Engineer: A loop leucine touched by both antibody chains marks our site on a Tox-PL-2 domain-containing protein from Cyanobacteriota.

The target is: MQEVLCLTNGADDSVIADLEEAIGNLVVRFPLLHCEECARTLKRWLKQRGIPGKLWRLSTQYDNEDFILSDRLEQQGCSETITENGVHYGVEVYGKIFDNLSRQGLSLEDWVQDFTSLSNQFTVEVIEEF

The starting Fv is: VH: EVQLVQSGAEVKKPGESLKISCKGSGYTFRDYNIGWVRQMPGKGLEWMGYIDLRKSKARYSEKFKVQVTISADKSISTAYLQWSSLKASDTAMYYCARGAPPPEHGFAFDVWGQGTLVTVSS VL: DIVMTQTPLSLSVTPGQPASISCRSSQSLRFRSDNYLLHWYLQKPGQSPQLLIYEASNRFSGVPDRFSGSGSGTDFTLKISRVEAEDVGVYYCMQTRTLKYTFGQGTKVEIK

Modelled complex:
């Protein structure tokens, strides 16, 4: 099983970059509103390769907040909500979180800061480590 | 008392740079976005953009995206609107205004500055 | 970008009579089941704009109860039940549903 410690100890930047490129190619195939399917598929893909990761969930703070907007999408000219139930998922791999909104992974801080809701308050939690 | 106080009127020539300011007081400055609104003489309001102070990120109308820079210095509770090279067509009144999420009115601009008149003429 | 269209662009009202201003958006401003990120402002002559109504129907603090907002989806209305002299000015709708906000063109209200 390939673990973060093994990659940290023996993997070089080109191996990590190749992995990140493969992940990016996978996640961008999932359309808007399919973030949970994207995360589930990426988790399965990583587990099959023995690569550890974390499943993150970002939720709006209040029950009546159904939409989340993304700066990454706005930069592409898309103003549509990324969710209809106030929840978004991402998968962390070697310190970067990937979702269906861009090819590139983001740090946790940058990932959270990409999102805007009505209250602009979020609950951010790891719901699974694998 | 919640206030936004803008810098004074400016008379400039085409090609000159300019940075106008908007200072907030009476509230926790970083909890609100600061937006900028242009009003050309005799015309309506145009949203130019805002700075999200929690994220230190500016967002722009496509019309103004390459024409101005929006910034802030949180240590002095001040937001800025800046041009690198003014044109005569930049002659207008410029307002700053604050907005925030609920319970703070759904990002509506609930407090406005007094306006800064910028005149650009040869 | 969301286009906001106001009608009428100008309105002359006899004092004490009602006034009604329409604002239509190019796409839904719905955030929640019955919540819309559509706001109304008044700019009195020579003054900065001031907030009147937020989230389609909520009066801002200090705004007289003769002002009311309604509407849903893409169609919104501001009503003044009895226009007073101090209500003259230009009324604007604005949406904050997206990360890039937009104003309507404005509706000038005058006393005749």
């Amino acid at each position: 099983m390939q673990e973060v410690l093994c990659l940290t100890n023996g993997a070089d930047d080109s191996v990590i970059a190749d992995l990140e490129e493969a992940i990016g190619n996978l996640v961008v195939r999932f359309p808007l509103l399919h973030c949970e399917e994207c995360a589930r598929t990426l988790k399965r893909w990583l587990k099959q390769r023995g690569i550890p990761g974390k499943l993150w969930r970002l939720s709006t703070q209040y029950d009546n907040e159904d939409f989340i907007l993304s700066d990454r999408l706005e930069q592409q000219g898309c103003s549509e909500t990324i969710t209809e139930n106030g929840v978004h998922y991402g998968v962390e791999v070697y310190g970067k979180i990937f979702d269906n909104l861009s090819r590139q992974g983001l740090s946790l801080e940058d990932w959270v800061q990409d999102f805007t809701s009505l209250s602009n308050q979020f609950t951010v939690e790891v719901i699974e480590e694998f | 008392e919640v206030q936004l106080v803008q810098s004074g009127a400016e008379v400039k020539k085409p090609g000159e740079s300019l940075k106008i300011s908007c200072k907030g007081s009476g509230y926790t400055f970083r909890d609100y976005n600061i937006g900028w609104v242009r009003q050309m003489p005799g015309k309506g309001l145009e949203w130019m953009g805002y700075i999200d102070l929690r994220k230190s990120k500016a967002r722009y109308s496509e019309k103004f995206k390459v024409q101005v820079t929006i910034s802030a210095d949180k240590s002095i509770s001040t937001a800025y609107l800046q041009w690198s090279s003014l044109k005569a067509s930049d002659t207008a009144m410029y307002y700053c205004a604050r907005g925030a999420p609920p319970p703070e009115h759904g990002f509506a601009f609930d407090v406005w500055g007094q306006g800064t008149l910028v005149t650009v003429s040869s | 970008d969301i286009v906001m269209t106001q009608t009428p662009l100008s309105l002359s009202v006899t004092p004490g009579q009602p006034a009604s201003i329409s604002c239509r958006s190019s796409q839904s401003l719905r955030f929640r089941s019955d919540n819309y990120l559509l706001h109304w402002y008044l700019q009195k002559p020579g003054q900065s704009p001031q907030l009147l109504i937020y989230e389609a129907s909520n009066r801002f603090s200090g705004v007289p109860d003769r002002f009311s907002g309604s509407g849903s989806g893409t169609d919104f209305t501001l009503k003044i039940s009895r226009v007073e002299a101090e209500d003259v000015g230009v009324y604007y709708c604005m949406q904050t549903r997206t990360l890039k906000y937009t104003f309507g063109q404005g509706t000038k209200v005058e006393i005749k």

Analyst: All structures and binding outcomes here are computed, not measured. H: and L: mark the binder's heavy and light chains, each numbered sequentially; unprefixed residues are the target's.

Engineer: Round one changes H:Pro102 to Arg in CDR-H3 and L:Arg32 to Ser in CDR-L1. The proline touches Leu118; the arginine, Asn64 and Glu65. What's the binding verdict?

Analyst: Favorable: much stronger predicted binding, making this the running best. H:Arg102 adds a backbone-to-backbone hydrogen bond with Leu118, while L:Ser32 only grazes Asn64. That bond may help, but neither mutation is isolated.

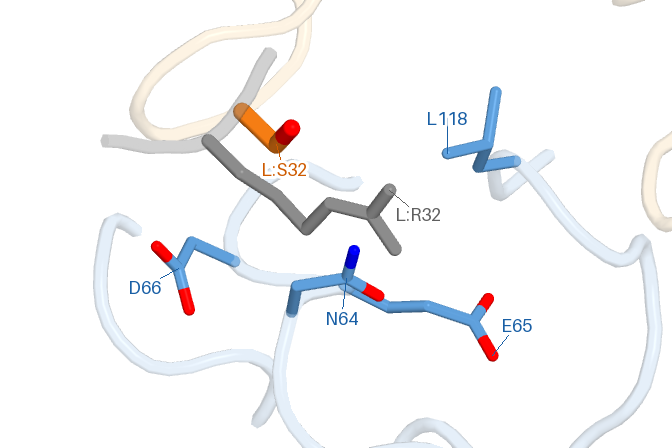
L:Arg32 to Ser near Asn64, Glu65 and Asp66, with the old side chain gray, the new orange and target residues blue. Each close-up shows one of several predicted models, with close polar atoms joined by dashes; the description keeps to bonds found in a majority of the models.

Engineer: Take H:Arg102 to Leu, L:Leu37 to Ala, L:Thr96 to Ile and L:Thr98 to Gln. The first two residues contact Leu118, the third nothing steadily, the fourth Ser79. Would this raise or lower binding?

Analyst: Lower it greatly, the predictions say. The pose shifts, H:Leu102 touches Leu118 without the backbone bond, and L:Ala37 and L:Gln98 disengage. Any of these losses could contribute.

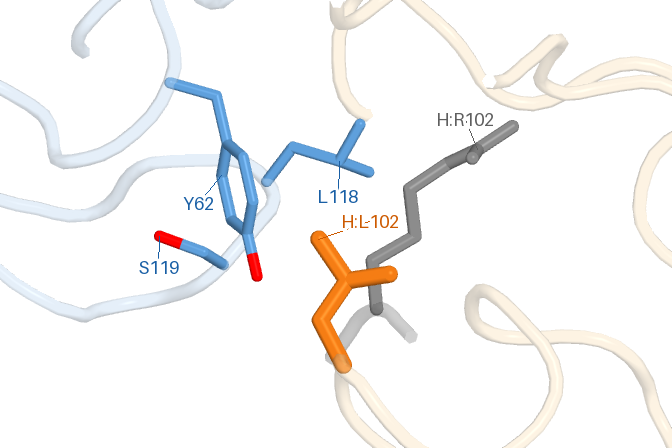
H:Arg102 to Leu beside Tyr62, Leu118 and Ser119.

Engineer: Next come H:Lys57 to Leu, H:Phe107 to Tyr, L:Ser32 to Gly and L:Thr98 to Ile. Respectively, the originals salt-bridge Asp71, skim the Leu118 loop, graze Asn64 and contact Ser79. Stronger binder, weaker binder or no change?

Analyst: Weaker, as modelled, in a different pose. H:Tyr107 and L:Gly32 gain hydrogen bonds and L:Ile98 meets Phe67, but H:Leu57 lies against Asp71 and Glu74, plausibly a poor match for those acids.

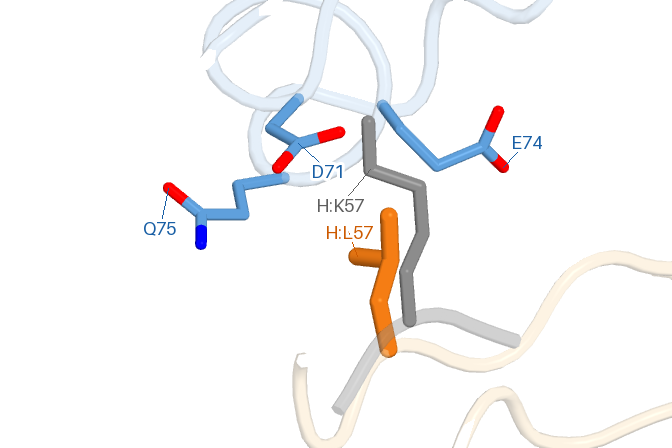
H:Lys57 to Leu near Asp71 and Glu74, with the old binder overlaid on the new pose.

Engineer: In CDR-H2, H:Lys55 hydrogen-bonds to the backbones of Gln113 and Phe115. How does H:Lys55 to Ser compare with the running best in affinity?

Analyst: It is predicted to fall far short. Serine makes no lasting contact, the pose shifts and H:Arg102 leaves Leu118. Serine is probably too short to reach those backbone carbonyls.

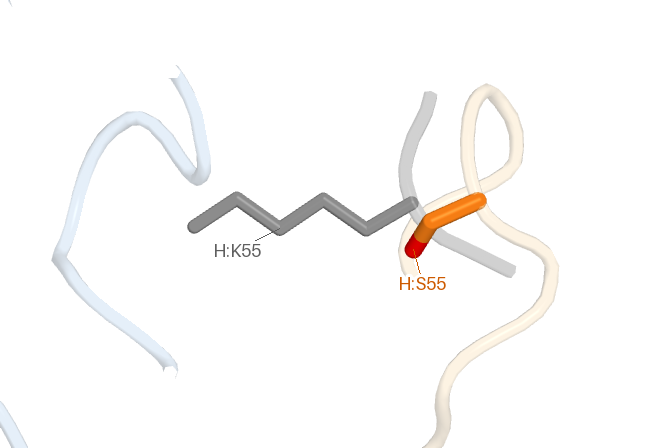
H:Lys55 to Ser, with the old binder overlaid on the new pose.

Engineer: Nearby, H:Arg59 forms a salt bridge with Asp71. Is H:Arg59 to Tyr an upgrade?

Analyst: No, a large predicted downgrade. Tyrosine bonds to Thr116 instead, and the shifted pose separates H:Arg102 from Leu118. In this background, the salt bridge may hold the binder in register.

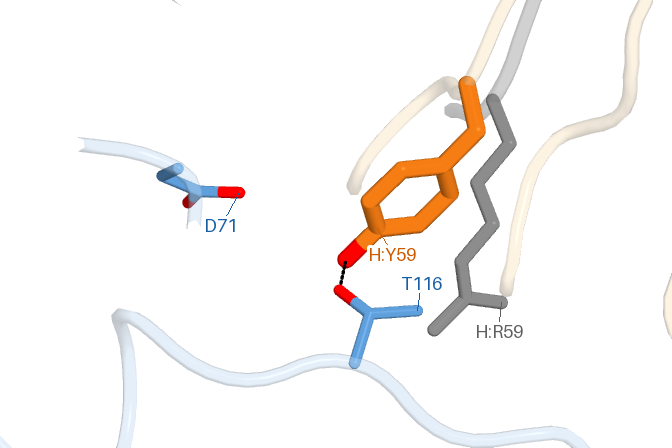
H:Arg59 to Tyr near Asp71 and Thr116, with the old binder overlaid on the new pose.

Engineer: L:Asn35, in CDR-L1, just brushes Leu118. What's the verdict on L:Asn35 to Ile?

Analyst: Favorable: stronger computed binding, so it joins the running best. Isoleucine settles against Leu118, and L:Ser32 gains a bond to the Asn64 backbone. A hydrophobic side chain likely covers the leucine better than a polar amide.

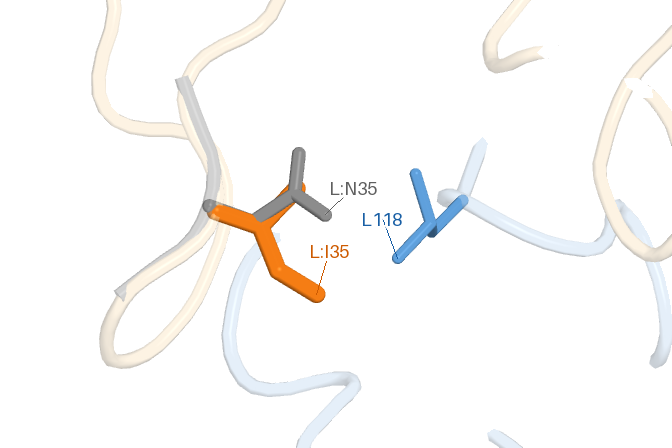
L:Asn35 to Ile beside Leu118.

Engineer: L:Ser32 bonds to that Asn64 backbone, and CDR-L3's L:Arg97 to the Ser79 backbone. Would L:Ser32 to Arg with L:Arg97 to Lys raise or lower binding?

Analyst: Lower it sharply, by prediction. No reliable pose emerges, so contacts cannot explain the drop.

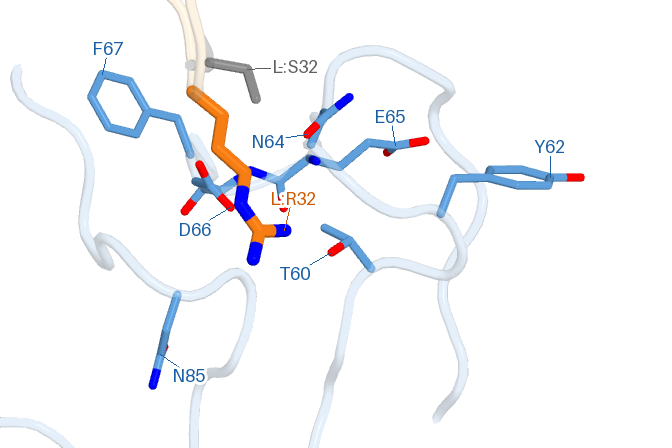
L:Ser32 to Arg near Asn64, Glu65 and Asp66, with the variant overlaid on the earlier pose.

Engineer: This round combines H:Arg54 to Lys, H:Arg59 to Tyr, H:Ala100 to Gly and L:Ser33 to Lys. H:Arg59 pairs with Asp71, L:Ser33 skims Asn64 and Asp66, and the others lack stable contacts. Stronger, weaker or unchanged?

Analyst: Stronger, as predicted, and all four enter the running best. H:Tyr59 now rests against Asp71 and hydrogen-bonds to it; L:Lys33 grazes Asp66, and the other two remain disengaged. Elsewhere, H:Lys55 bonds to Thr116, L:Ser32 bonds to Asp66 and H:Phe107 meets Leu118. Since the tyrosine alone fares badly, its surroundings evidently matter, perhaps through loop shape.

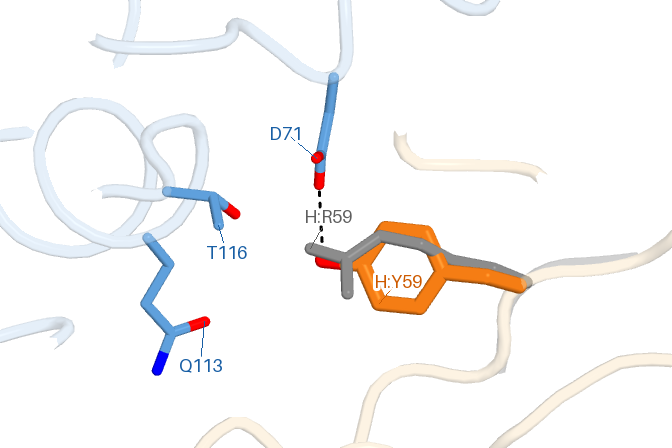
H:Arg59 to Tyr beside Asp71, Gln113 and Thr116.

Engineer: With H:Tyr59 on Asp71 and L:Arg30 against Phe67, how does H:Tyr59 to His plus L:Arg30 to Leu compare?

Analyst: Its expected affinity closely matches the running best, which stays. L:Leu30 keeps the Phe67 contact, while H:His59 scarcely reaches Asp71. The tyrosine's bond may be dispensable, unless the mutations offset each other.

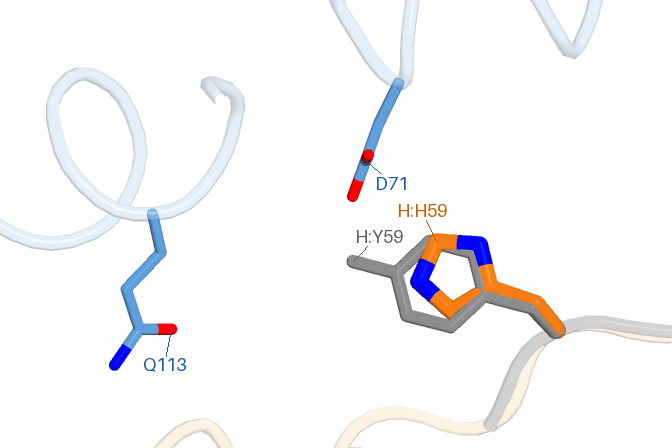
H:Tyr59 to His near Asp71 and Gln113.

Engineer: L:Thr98 sits against Ser79. Is L:Thr98 to Ile alone an upgrade?

Analyst: No, a steep computed downgrade, without a trustworthy pose to explain it. Threonine's size or hydroxyl may matter, consistent with both earlier rounds that replace it.

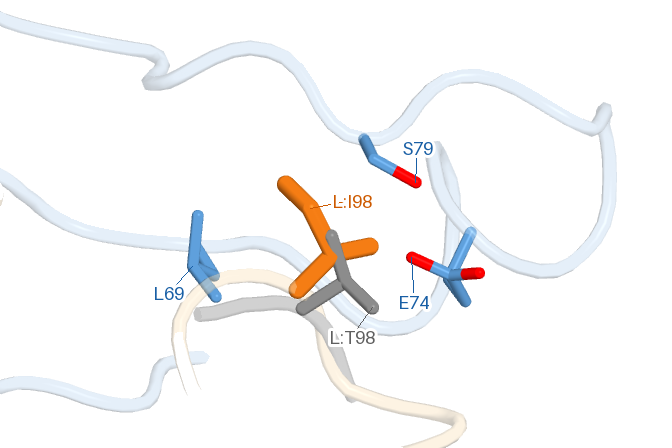
L:Thr98 to Ile near Leu69, Glu74 and Ser79, with the variant overlaid on the earlier pose.

Engineer: In CDR-L1, L:Phe31 spans Phe67, Leu69, Ser117 and Leu118. What's the verdict on L:Phe31 to Leu?

Analyst: Unfavorable: weaker predicted binding. Leucine retains Phe67 and Leu118 but loses Leu69 and Ser117. The broader ring probably fills this patch better.

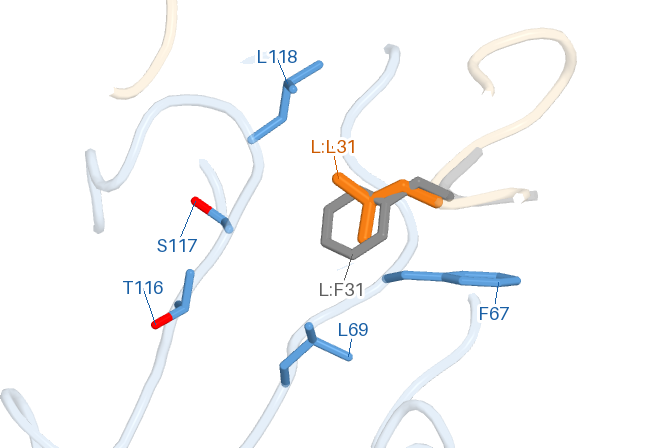
L:Phe31 to Leu among Phe67, Leu69, Ser117 and Leu118.

Engineer: Consider H:Pro101 to Leu, H:Phe107 to Tyr, L:Ser32 to His and L:Arg97 to Lys. The proline touches Ser119 and Asn120, the phenylalanine Leu118, the serine Asn64 and Asp66, and the arginine Ser79. Would binding rise or fall?

Analyst: It is expected to fall considerably. H:Tyr107 adds hydrogen bonds to Ser117 and Asn120, but H:Leu101 hardly reaches Ser119, L:His32 loses the Asn64 bond and L:Lys97 trades Ser79 for Phe67. The losses seemingly outweigh the gains, though no single mutation can be blamed.

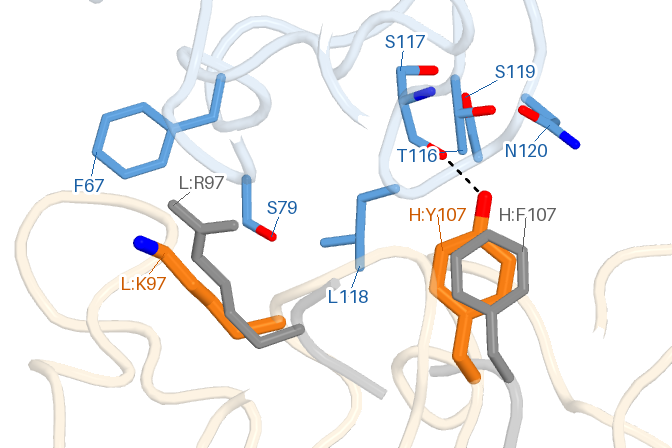
H:Phe107 to Tyr and L:Arg97 to Lys, with Phe67, Ser79, Ser117, Leu118 and Asn120.

Engineer: H:Arg102 has its backbone bond and lies along Leu118 and Ser119. Sort H:Arg102 to Val: stronger, weaker or no change?

Analyst: A weaker binder, as modelled. Valine loses those contacts, and L:Ile35 comes off Leu118. Neither valine nor leucine keeps the backbone bond, so arginine's long side chain may help position the loop.

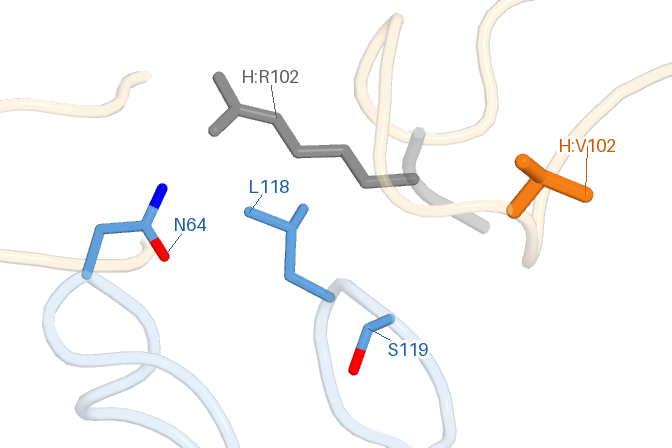
H:Arg102 to Val near Asn64, Leu118 and Ser119.

Engineer: Also in CDR-H3, H:Phe107 leans on Leu118. How does H:Phe107 to Gly compare with the running best?

Analyst: Its predicted affinity falls far short. Glycine holds no contact, L:Ile35 loses Leu118 and H:Pro101 loses Ser119. Removing the ring probably leaves a gap and loosens the neighboring packing.

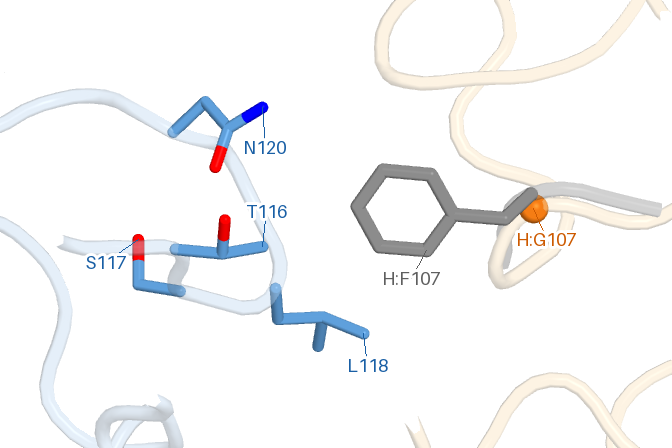
H:Phe107 to Gly near Thr116, Ser117, Leu118 and Asn120.

Engineer: Which design ranks best overall?

Analyst: The one from round eight, predicted to bind far better than the start. It carries H:Arg54 to Lys, H:Arg59 to Tyr, H:Ala100 to Gly, H:Pro102 to Arg, L:Arg32 to Ser, L:Ser33 to Lys and L:Asn35 to Ile.

Its sequence is: VH: EVQLVQSGAEVKKPGESLKISCKGSGYTFRDYNIGWVRQMPGKGLEWMGYIDLKKSKAYYSEKFKVQVTISADKSISTAYLQWSSLKASDTAMYYCARGGPRPEHGFAFDVWGQGTLVTVSS VL: DIVMTQTPLSLSVTPGQPASISCRSSQSLRFSKDIYLLHWYLQKPGQSPQLLIYEASNRFSGVPDRFSGSGSGTDFTLKISRVEAEDVGVYYCMQTRTLKYTFGQGTKVEIK

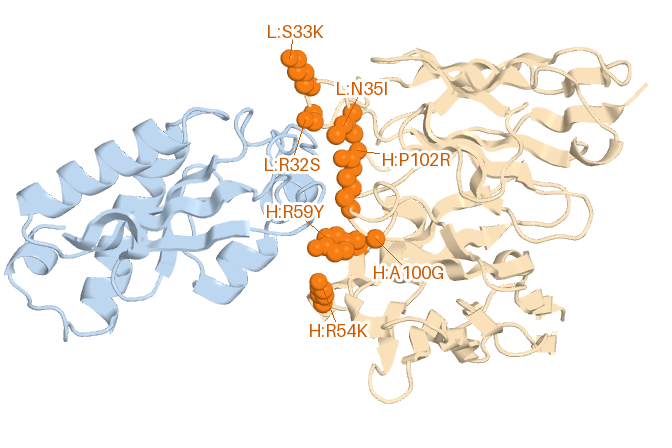
The final complex, target pale blue and binder pale orange, with side chains that differ from the start as orange spheres.

Engineer: What does this target want from a binder?

Analyst: The predictions favor a hydrophobic collar around Leu118: aromatic L:Phe31 and H:Phe107, aliphatic L:Ile35 and L:Leu37, with H:Arg102 pairing backbones alongside. They also favor long, positive side chains in CDR-H2, H:Lys55 for the Gln113 and Phe115 backbones and H:Lys57 for Asp71. Small hydroxyl residues suit the polar loops, L:Thr98 at Ser79 and L:Ser32 at Asn64 and Asp66. Support for L:Leu37, H:Lys57 and L:Ser32 comes only from combined mutations, and H:Tyr59 depends on context. The predictions discourage shrinking the aromatics, shortening H:Lys55 or H:Arg102, and enlarging L:Thr98.